# Swapping side chains on an antibody against Gar1

The starting design was an antibody Fv modelled against archaeal Gar1, a protein of the H/ACA RNA-protein complex.

Target sequence: MQWIGKVLHVTPFKHAITRIRPIKGRLPVEVNMYVIDDDFRPVGKIDNIFGPIEHPYISVRLNAKVRDLSKLVGRNLYALSEREYEQIVSRVRL

Starting design: VH: QVQLVESGGGLVKPGGSLRLSCAASGFKFSSASMNWVRQAPGKGLEWVGRIGNDYYDYTTDHAAPVKGRFAISRDDSENTLYLQMNSLKTEDTAVYYCTTVRMSRSSASLIIKYVWGQGTMVTVSS VL: DIQMTQSPSSLSASVGDRVTITCRAGQSISNELNWYQQKPGKAPKLLIYAASNLQSGVPSRFSGSGSGTDFTLTISSLQREDFATYYCQQDLRLPSFGGGTKVEIK

Predicted structure:
Amino acid sequence: MQWIGKVLHVTPFKHAITRIRPIKGRLPVEVNMYVIDDDFRPVGKIDNIFGPIEHPYISVRLNAKVRDLSKLVGRNLYALSEREYEQIVSRVRL
Amino acid sequence: QVQLVESGGGLVKPGGSLRLSCAASGFKFSSASMNWVRQAPGKGLEWVGRIGNDYYDYTTDHAAPVKGRFAISRDDSENTLYLQMNSLKTEDTAVYYCTTVRMSRSSASLIIKYVWGQGTMVTVSS
Amino acid sequence: DIQMTQSPSSLSASVGDRVTITCRAGQSISNELNWYQQKPGKAPKLLIYAASNLQSGVPSRFSGSGSGTDFTLTISSLQREDFATYYCQQDLRLPSFGGGTKVEIK
Repeated sequence: MQWIGKVLHVTPFKHAITRIRPIKGRLPVEVNMYVIDDDFRPVGKIDNIFGPIEHPYISVRLNAKVRDLSKLVGRNLYALSEREYEQIVSRVRL
Repeated sequence: QVQLVESGGGLVKPGGSLRLSCAASGFKFSSASMNWVRQAPGKGLEWVGRIGNDYYDYTTDHAAPVKGRFAISRDDSENTLYLQMNSLKTEDTAVYYCTTVRMSRSSASLIIKYVWGQGTMVTVSS
Repeated sequence: DIQMTQSPSSLSASVGDRVTITCRAGQSISNELNWYQQKPGKAPKLLIYAASNLQSGVPSRFSGSGSGTDFTLTISSLQREDFATYYCQQDLRLPSFGGGTKVEIK
């Protein structure tokens, strides 16, 4: 799993905005990757990467189930491979 | 250190009631889904039921043999899982375990750990 | 409820033998299959999760394989401490366990 930063703010359309720097010239995440928080809860998917090449912003479209948006600000988010997502989701529901 | 400790087992007559407790420590209890599993003497493992965490609105599921007779609840402020057993039958005689799955990170790696308590014995007999 | 059929129900083997235990699900469970070891008077201990992932601290002689409906637990070189009962468990949906395999050492 890949850390994608702390949530800077949440938009009115339920997108969480984070920011990270590329590692060795590469940004280690892509649009459509699933995202979890520090408690391994599914929060959404990356839907956009924008801003300066050397320090881009990441937009995460939040799941409807994520309800207390103000508590998300300052929390760490992590992007997942499809396999990691499947392992986590099947066990969090358990 | 992650730990689950069951208590409240004992001898009860058929038709009676009993409440089991499972005390949790060493992890964030409120973010974990919790399960009850039982094992009759000399028999295999049987899932009894589960309760989701706050993200899943504490939804519960029960195995068919206990549905309507057993109720699962939790108190996240006390880090405690409960199993209320009503209308007990002799076939409910078993060691009852609480179980959970703890997830954590080490560097960039996902770590999954299955946790079981030591069990508490419930005997349903005349 | 997904029926889990485990075989054999018991087996006897010598130290150093390769032991194979199988588990069949009544419907596809993808790779959502766990293997547990249980010794008399003890709680079950996880060996393998998600069909093939070895739990931390479990010896490398244990391995799991399979997907869909057919799964296998293999002990490459049986040791004295491996005398136990082994259970498979699906957790794709409401959990269910196989009937168990008792491994006896000759």

Binder residues carry H: or L: for the heavy or light chain, and unprefixed residues belong to Gar1. Numbering runs sequentially along each chain.

The heavy chain made most of the contacts. CDR-H1 and CDR-H2 met the target loop from Asp39 to Pro42, while CDR-H3 lay against Met1, Phe40, Tyr78 and the C-terminal helix. Both chains reached Arg91 in that helix and Leu94 just beyond it.

All structures and outcomes here were computed, and none was confirmed by experiment. Each variant was compared with the baseline, the best design up to that point.

## H:Y56G and H:V101D

H:Tyr56 in CDR-H2 rested against Lys65, Val92 and Arg93, and H:Val101 in CDR-H3 against Arg91. With glycine and aspartate in their places, the variant was predicted to bind more weakly.

The binder shifted, and H:Ser33 lost its hydrogen bond to the Val92 backbone. H:Asp101 formed a salt bridge with Arg93, but H:Gly56 only grazed Leu94. The new charge pair apparently could not repay the lost packing.

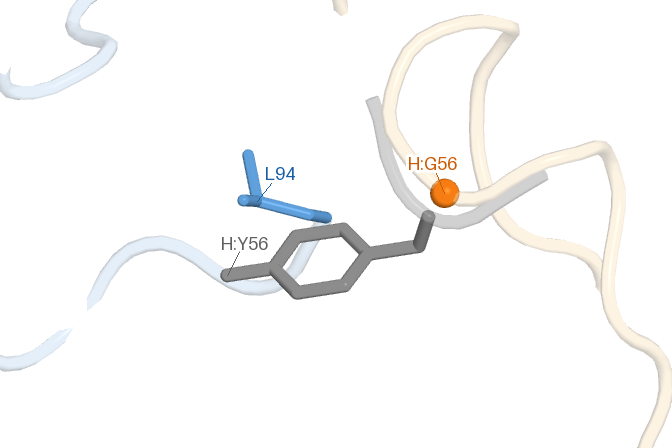
H:Y56G near Leu94, with the old binder laid onto the new pose, the old side chain in gray, the new in orange and target residues in blue. Each close-up shows one of several predicted models, with close polar atoms joined by dashes; some don't hold up in repeat predictions, and the text doesn't count them.

## H:Y56P and L:Y49K

Proline replaced the same tyrosine, and lysine replaced framework residue L:Tyr49, which brushed Gln87 and Arg91. This pair was predicted to bind much more weakly.

No reliable pose emerged. Proline may have distorted the loop, or lysine may have been repelled by Arg91.

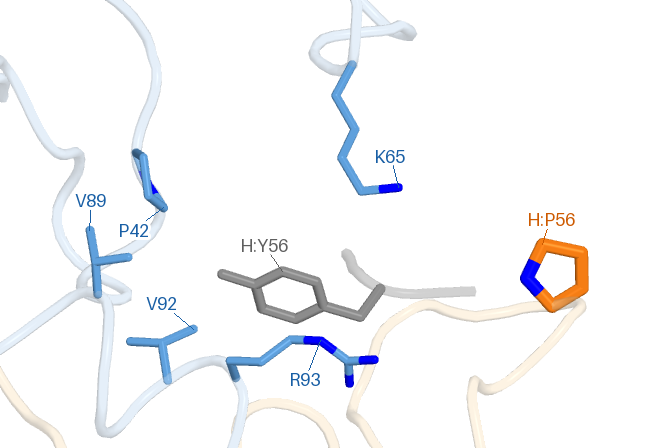
H:Y56P laid onto the earlier pose, near Lys65, Val92 and Arg93.

## H:K28R and H:V101E

H:Lys28 in CDR-H1 formed a salt bridge with Asp39, close to the positive Arg75. It became arginine, while H:Val101, beside Arg91, became glutamate. The result was expected to bind far more weakly.

The binder could not be placed with confidence. Since arginine preserved the charge, putting an acid in a small hydrophobic residue's place seems the likelier problem, though neither swap was tested alone.

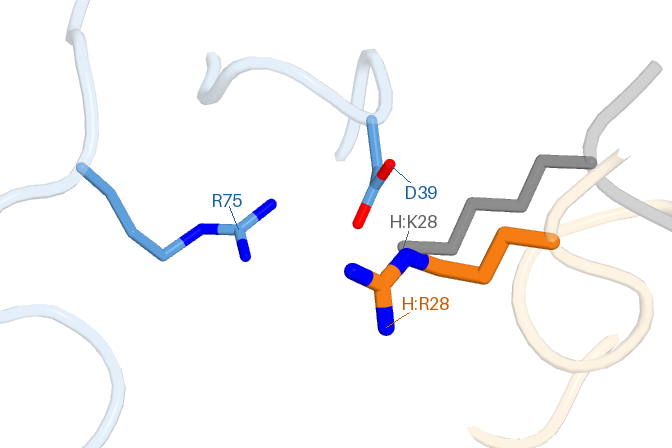
H:K28R beside Asp39 and Arg75.

## H:S31T and L:D91Q

H:Ser31 in CDR-H1 touched Asp39, and L:Asp91 in CDR-L3 touched Leu94. Swapping in threonine and glutamine gave a design predicted to bind more tightly, and it became the baseline.

Both residues kept their partners, and H:Met103 lost contact with Arg91, so the contacts do not explain the gain. A neutral amide may simply have suited the hydrophobic Leu94 better than a charge did.

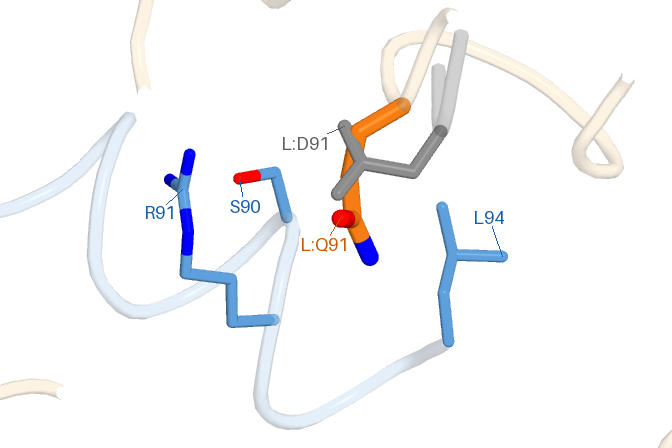
L:D91Q with Ser90, Arg91 and Leu94.

## H:Y55P and L:N34D

H:Tyr55 in CDR-H2 nestled among Arg41, Pro42 and Lys65 and hydrogen-bonded to the Pro42 backbone. L:Asn34 in CDR-L1 only just reached Arg91. With proline and aspartate there, the Fv was predicted to bind much more weakly.

Its placement was uncertain. Proline offers neither the aromatic ring nor the hydroxyl of tyrosine, so an anchor was probably lost.

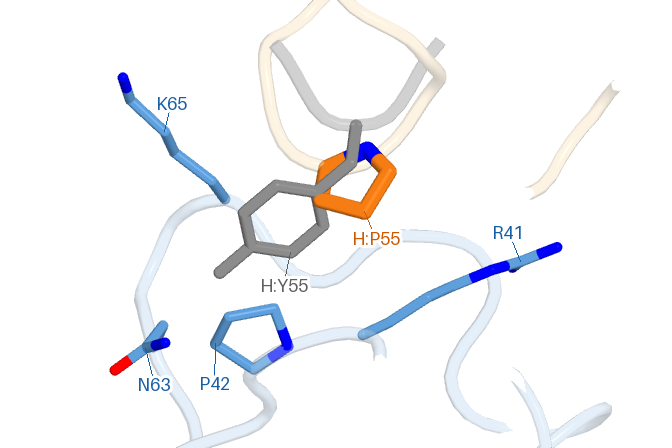
H:Y55P with Arg41, Pro42, Asn63 and Lys65.

## H:D57N and H:V101L

H:Asp57 in CDR-H2, in marginal contact with Arg67, became asparagine, and H:Val101, against Arg91, grew to leucine. The variant was predicted to bind far more weakly.

H:Asn57 hydrogen-bonded to Arg67 and H:Leu101 still met Arg91. However, L:Glu32 lost its salt bridge to Arg91, and H:Met103 parted from Val92. The larger leucine may have disturbed the fit around the helix.

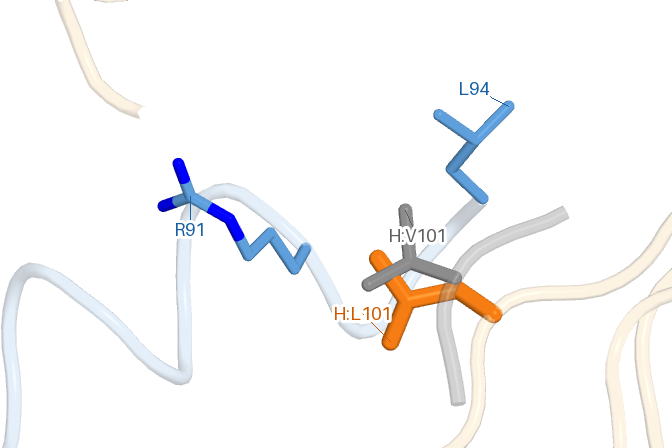
H:V101L next to Arg91 and Leu94.

## H:Y55V and L:E32Y

Valine replaced H:Tyr55 at the Pro42 loop, and tyrosine replaced L:Glu32, the CDR-L1 residue salt-bridged to Arg91. Together they gave an Fv expected to bind much more weakly.

There was no trustworthy pose to inspect. Valine cannot make tyrosine's side-chain hydrogen bond, and tyrosine lacks glutamate's charge, so two separate attachments plausibly suffered at once.

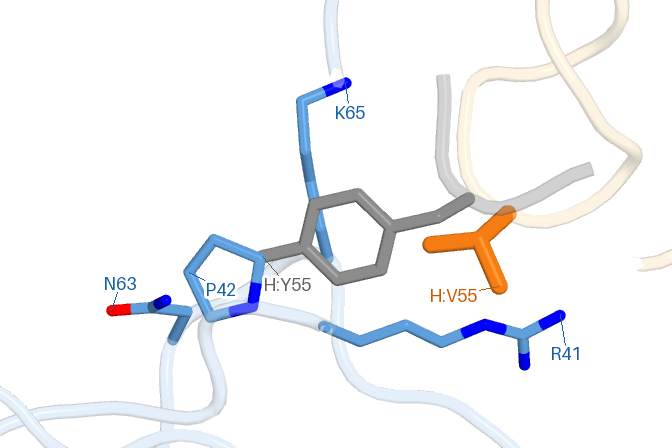
H:Y55V laid onto the earlier pose, among Arg41, Pro42, Asn63 and Lys65.

## H:M103H and L:N53H

H:Met103 in CDR-H3 lay against Phe40, Ile88 and Val92, while L:Asn53 in CDR-L2 skimmed Gln87. Both became histidine, and the design was predicted to bind more weakly.

L:His53 gained packing and a hydrogen bond with Arg83. H:His103 kept Phe40 and Ile88 but lost Val92. Flexible methionine probably fitted this hydrophobic patch better than a polar ring.

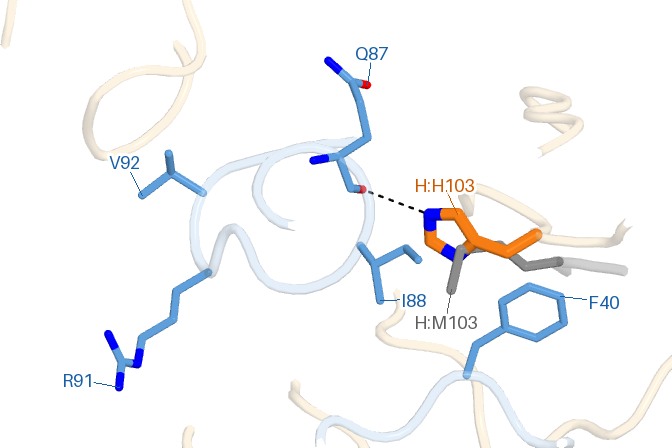
H:M103H near Phe40, Ile88 and Val92.

## H:S33A and H:G52Q

H:Ser33 in CDR-H1 hydrogen-bonded to the Val92 backbone and touched Leu94, whereas H:Gly52 in CDR-H2 had no consistent partner. With alanine and glutamine, the variant was predicted to bind more tightly, and both swaps were carried forward.

H:Ala33 packed against Arg93 and Leu94. H:Gln52 lay along Arg93 and hydrogen-bonded to its backbone. This added hold on the target's end likely outweighed the loss of serine's hydroxyl.

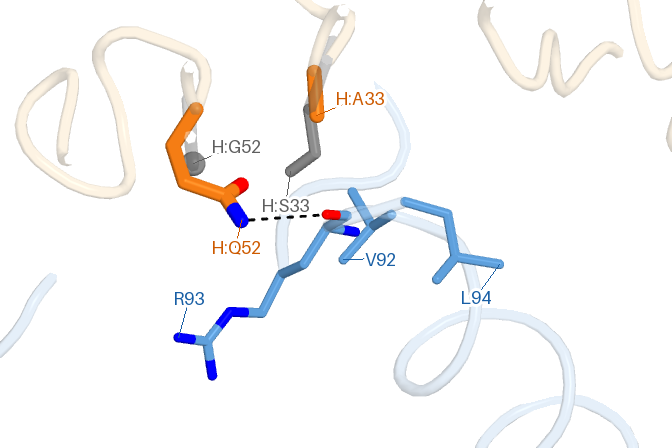
H:S33A and H:G52Q with Val92, Arg93 and Leu94.

## H:Y56F and H:I112M

H:Tyr56, now against Val92 and Arg93, lost its hydroxyl, and H:Ile112 in CDR-H3, against Arg91, became methionine. This design was predicted to bind more weakly.

Both positions kept their partners, and H:Met112 added Gln87. Elsewhere, the salt bridge from H:Asp54 to Arg41 disappeared, along with some packing on Arg93 and Leu94. Small shape changes may have spread across the interface.

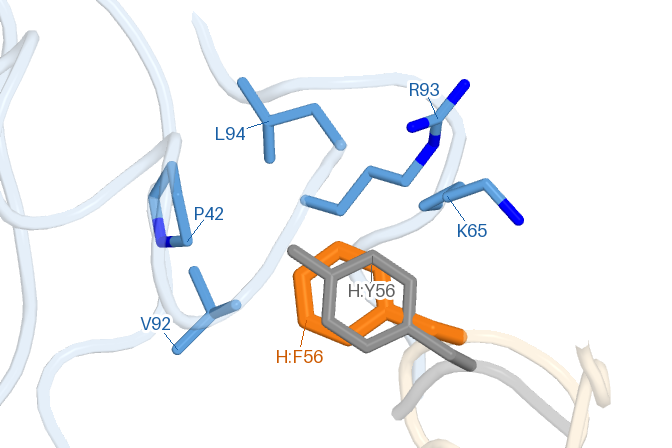
H:Y56F near Lys65, Val92 and Arg93.

## H:K28Y and H:Y56G

Tyrosine replaced H:Lys28, the charged partner of Asp39, and glycine removed the H:Tyr56 ring from Val92 and Arg93. The prediction was that this variant would bind more weakly.

Neither new residue made more than glancing contact. H:Asn53 gained a hydrogen bond to the Val92 backbone, but H:Tyr55 lost its own to Pro42. Giving up both a salt bridge and aromatic packing was the likely cost.

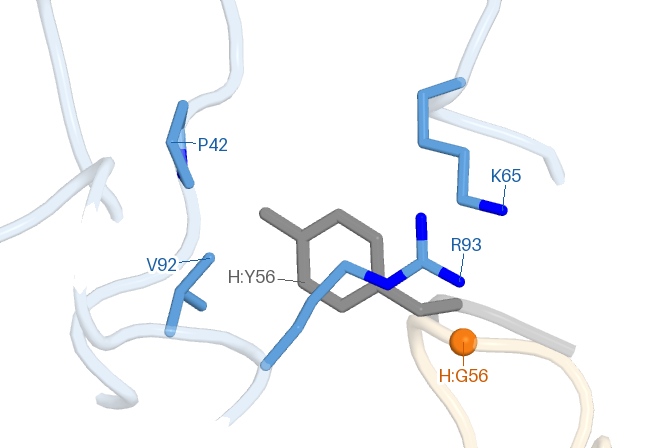
H:Y56G with Pro42, Lys65, Val92 and Arg93.

## H:D54S and L:Y49L

H:Asp54 in CDR-H2 formed a salt bridge with Arg41, and L:Tyr49 now leaned on Arg91. Shortened to serine and leucine, they left the Fv predicted to bind more weakly.

H:Ser54 found no lasting partner, and H:Ala33 lost contact with Leu94. L:Leu49 scarcely reached Arg91. Each swap seems to have loosened the hold on a target arginine.

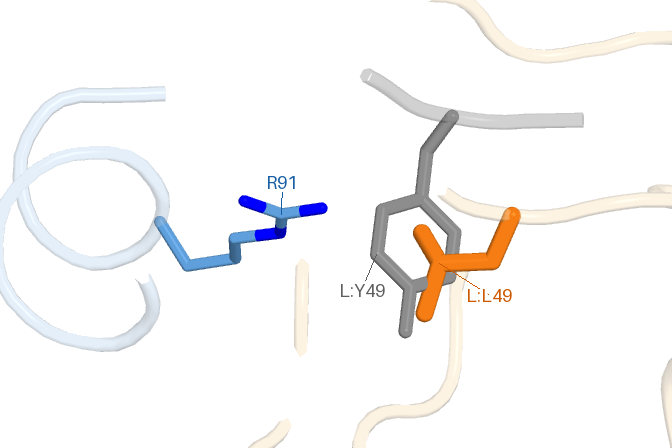
L:Y49L beside Arg91.

## H:K28Y and H:T100I

H:Lys28, paired with Asp39, again became tyrosine, this time alongside isoleucine at H:Thr100, a CDR-H3 residue on the fringe of Leu94. The combination was expected to bind more weakly.

The pose moved. H:Tyr28 settled against Lys71 and Arg75, and H:Thr31 gained hydrogen bonds, but H:Ile100 had no stable contact. H:Ala33 and H:Gln52 lost their packing on the target's end, which probably mattered more than the new contacts.

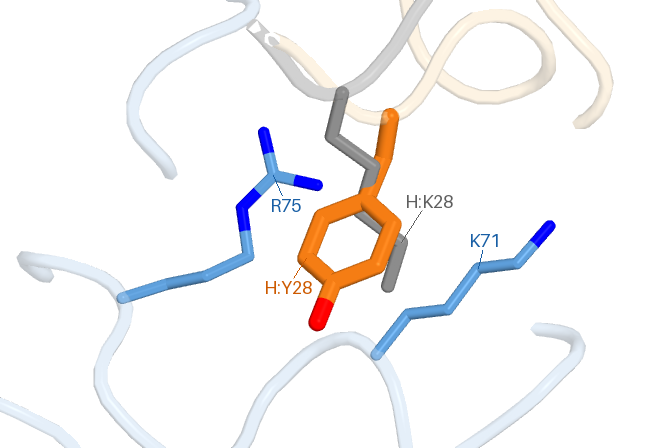
H:K28Y near Lys71 and Arg75, with the old binder laid onto the new pose.

## H:N35V and H:R105I

H:Asn35 in CDR-H1 lightly touched Leu94. H:Arg105 in CDR-H3 lay against Met1, Phe40 and Tyr78 and held Asp38 through a salt bridge and a hydrogen bond to its backbone. With valine and isoleucine, the variant was predicted to bind more tightly and became the baseline.

H:Val35 packed against Leu94, and H:Ile105 kept Met1, Phe40 and Tyr78 while giving up Asp38. Hydrogen bonds also appeared from H:Ala33 to Val92, H:Arg50 to Leu94 and L:Glu32 to Ser90. Nonpolar side chains plausibly suited these hydrophobic sites well enough to make the salt bridge dispensable.

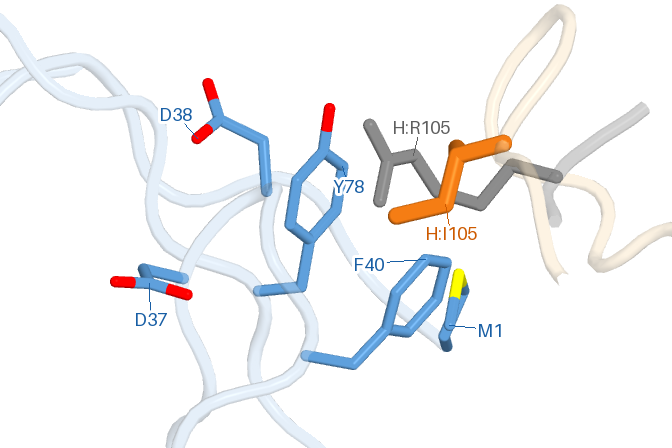
H:R105I with Met1, Asp38, Phe40 and Tyr78.

## H:R50S and H:I112R

H:Arg50 in CDR-H2 packed against Leu94 and hydrogen-bonded to its backbone, while H:Ile112 rested on Arg91. Changing them to serine and arginine produced a variant predicted to bind far more weakly.

Both new residues made only faint contact, and the hydrogen bonds from H:Ala33 and H:Gln52 to the target backbone vanished. Serine was probably too short to hold Leu94, and H:Arg112 may have been repelled by Arg91.

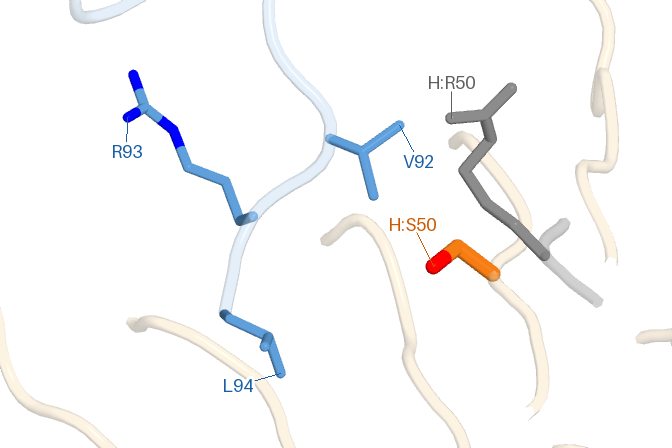
H:R50S with Val92, Arg93 and Leu94.

## H:Y55R and H:Y56H

H:Tyr55 engaged Arg41, Pro42, Asn63 and Lys65, and H:Tyr56 lay against Arg93. With arginine and histidine in their places, the Fv was predicted to bind much more weakly.

The binder repositioned, and H:Lys28 lost Asp39. H:His56 touched Arg41, while H:Arg55 formed a salt bridge with Asp37 but sat near the like charges of Arg41 and Arg75. Neutral aromatic rings seem better matched to this basic surface.

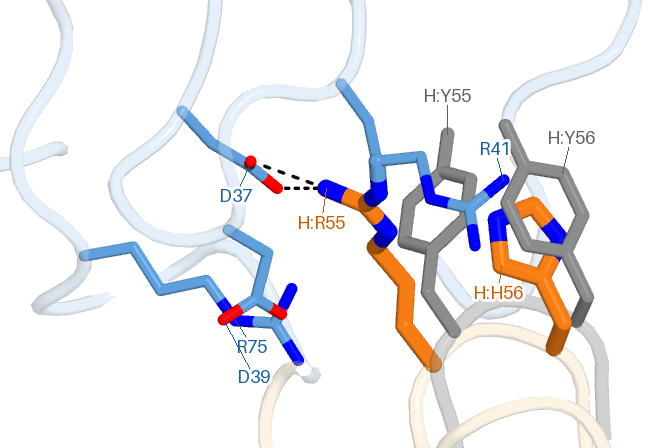
H:Y55R and H:Y56H near Asp37, Asp39, Arg41 and Arg75, with the old binder laid onto the new pose.

## The resulting design

The best design combined H:S31T, H:S33A, H:N35V, H:G52Q, H:R105I and L:D91Q. It was predicted to bind far more tightly than the start, with a confidently modelled interface.

Final design: VH: QVQLVESGGGLVKPGGSLRLSCAASGFKFSTAAMVWVRQAPGKGLEWVGRIQNDYYDYTTDHAAPVKGRFAISRDDSENTLYLQMNSLKTEDTAVYYCTTVRMSISSASLIIKYVWGQGTMVTVSS VL: DIQMTQSPSSLSASVGDRVTITCRAGQSISNELNWYQQKPGKAPKLLIYAASNLQSGVPSRFSGSGSGTDFTLTISSLQREDFATYYCQQQLRLPSFGGGTKVEIK

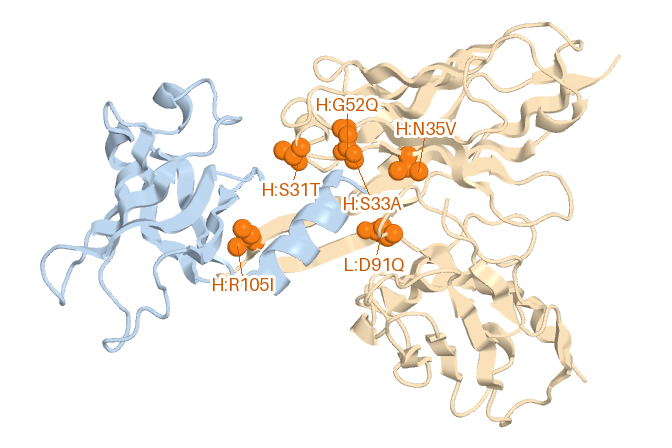
The whole final complex, with Gar1 in pale blue, the binder in pale orange and side chains that differ from the start as orange spheres.

## What Gar1 wants from a binder

Because swaps came in pairs, preferences at single positions remain inferences.

At the target's C-terminus, the predictions favored small nonpolar residues, H:Ala33 and H:Val35, against Leu94. They also favored long polar side chains that could reach the nearby backbone: H:Arg50, H:Gln52 and L:Gln91. On the patch formed by Met1, Phe40, Tyr78 and Ile88, they favored hydrophobic cover from H:Met103, H:Ile105 and H:Leu110.

Tyrosine was preferred at H:Tyr55 and H:Tyr56, as every variant replacing either was predicted to bind more weakly. The same held for three residues that formed salt bridges: H:Lys28 with Asp39, H:Asp54 with Arg41, and L:Glu32 with Arg91.

Around Arg91, the predictions favored keeping H:Val101, H:Ile112 and L:Tyr49. They argued against an acid or extra bulk in place of that valine, against new positive charges beside Arg91, and against proline or other small residues in place of the CDR-H2 tyrosines.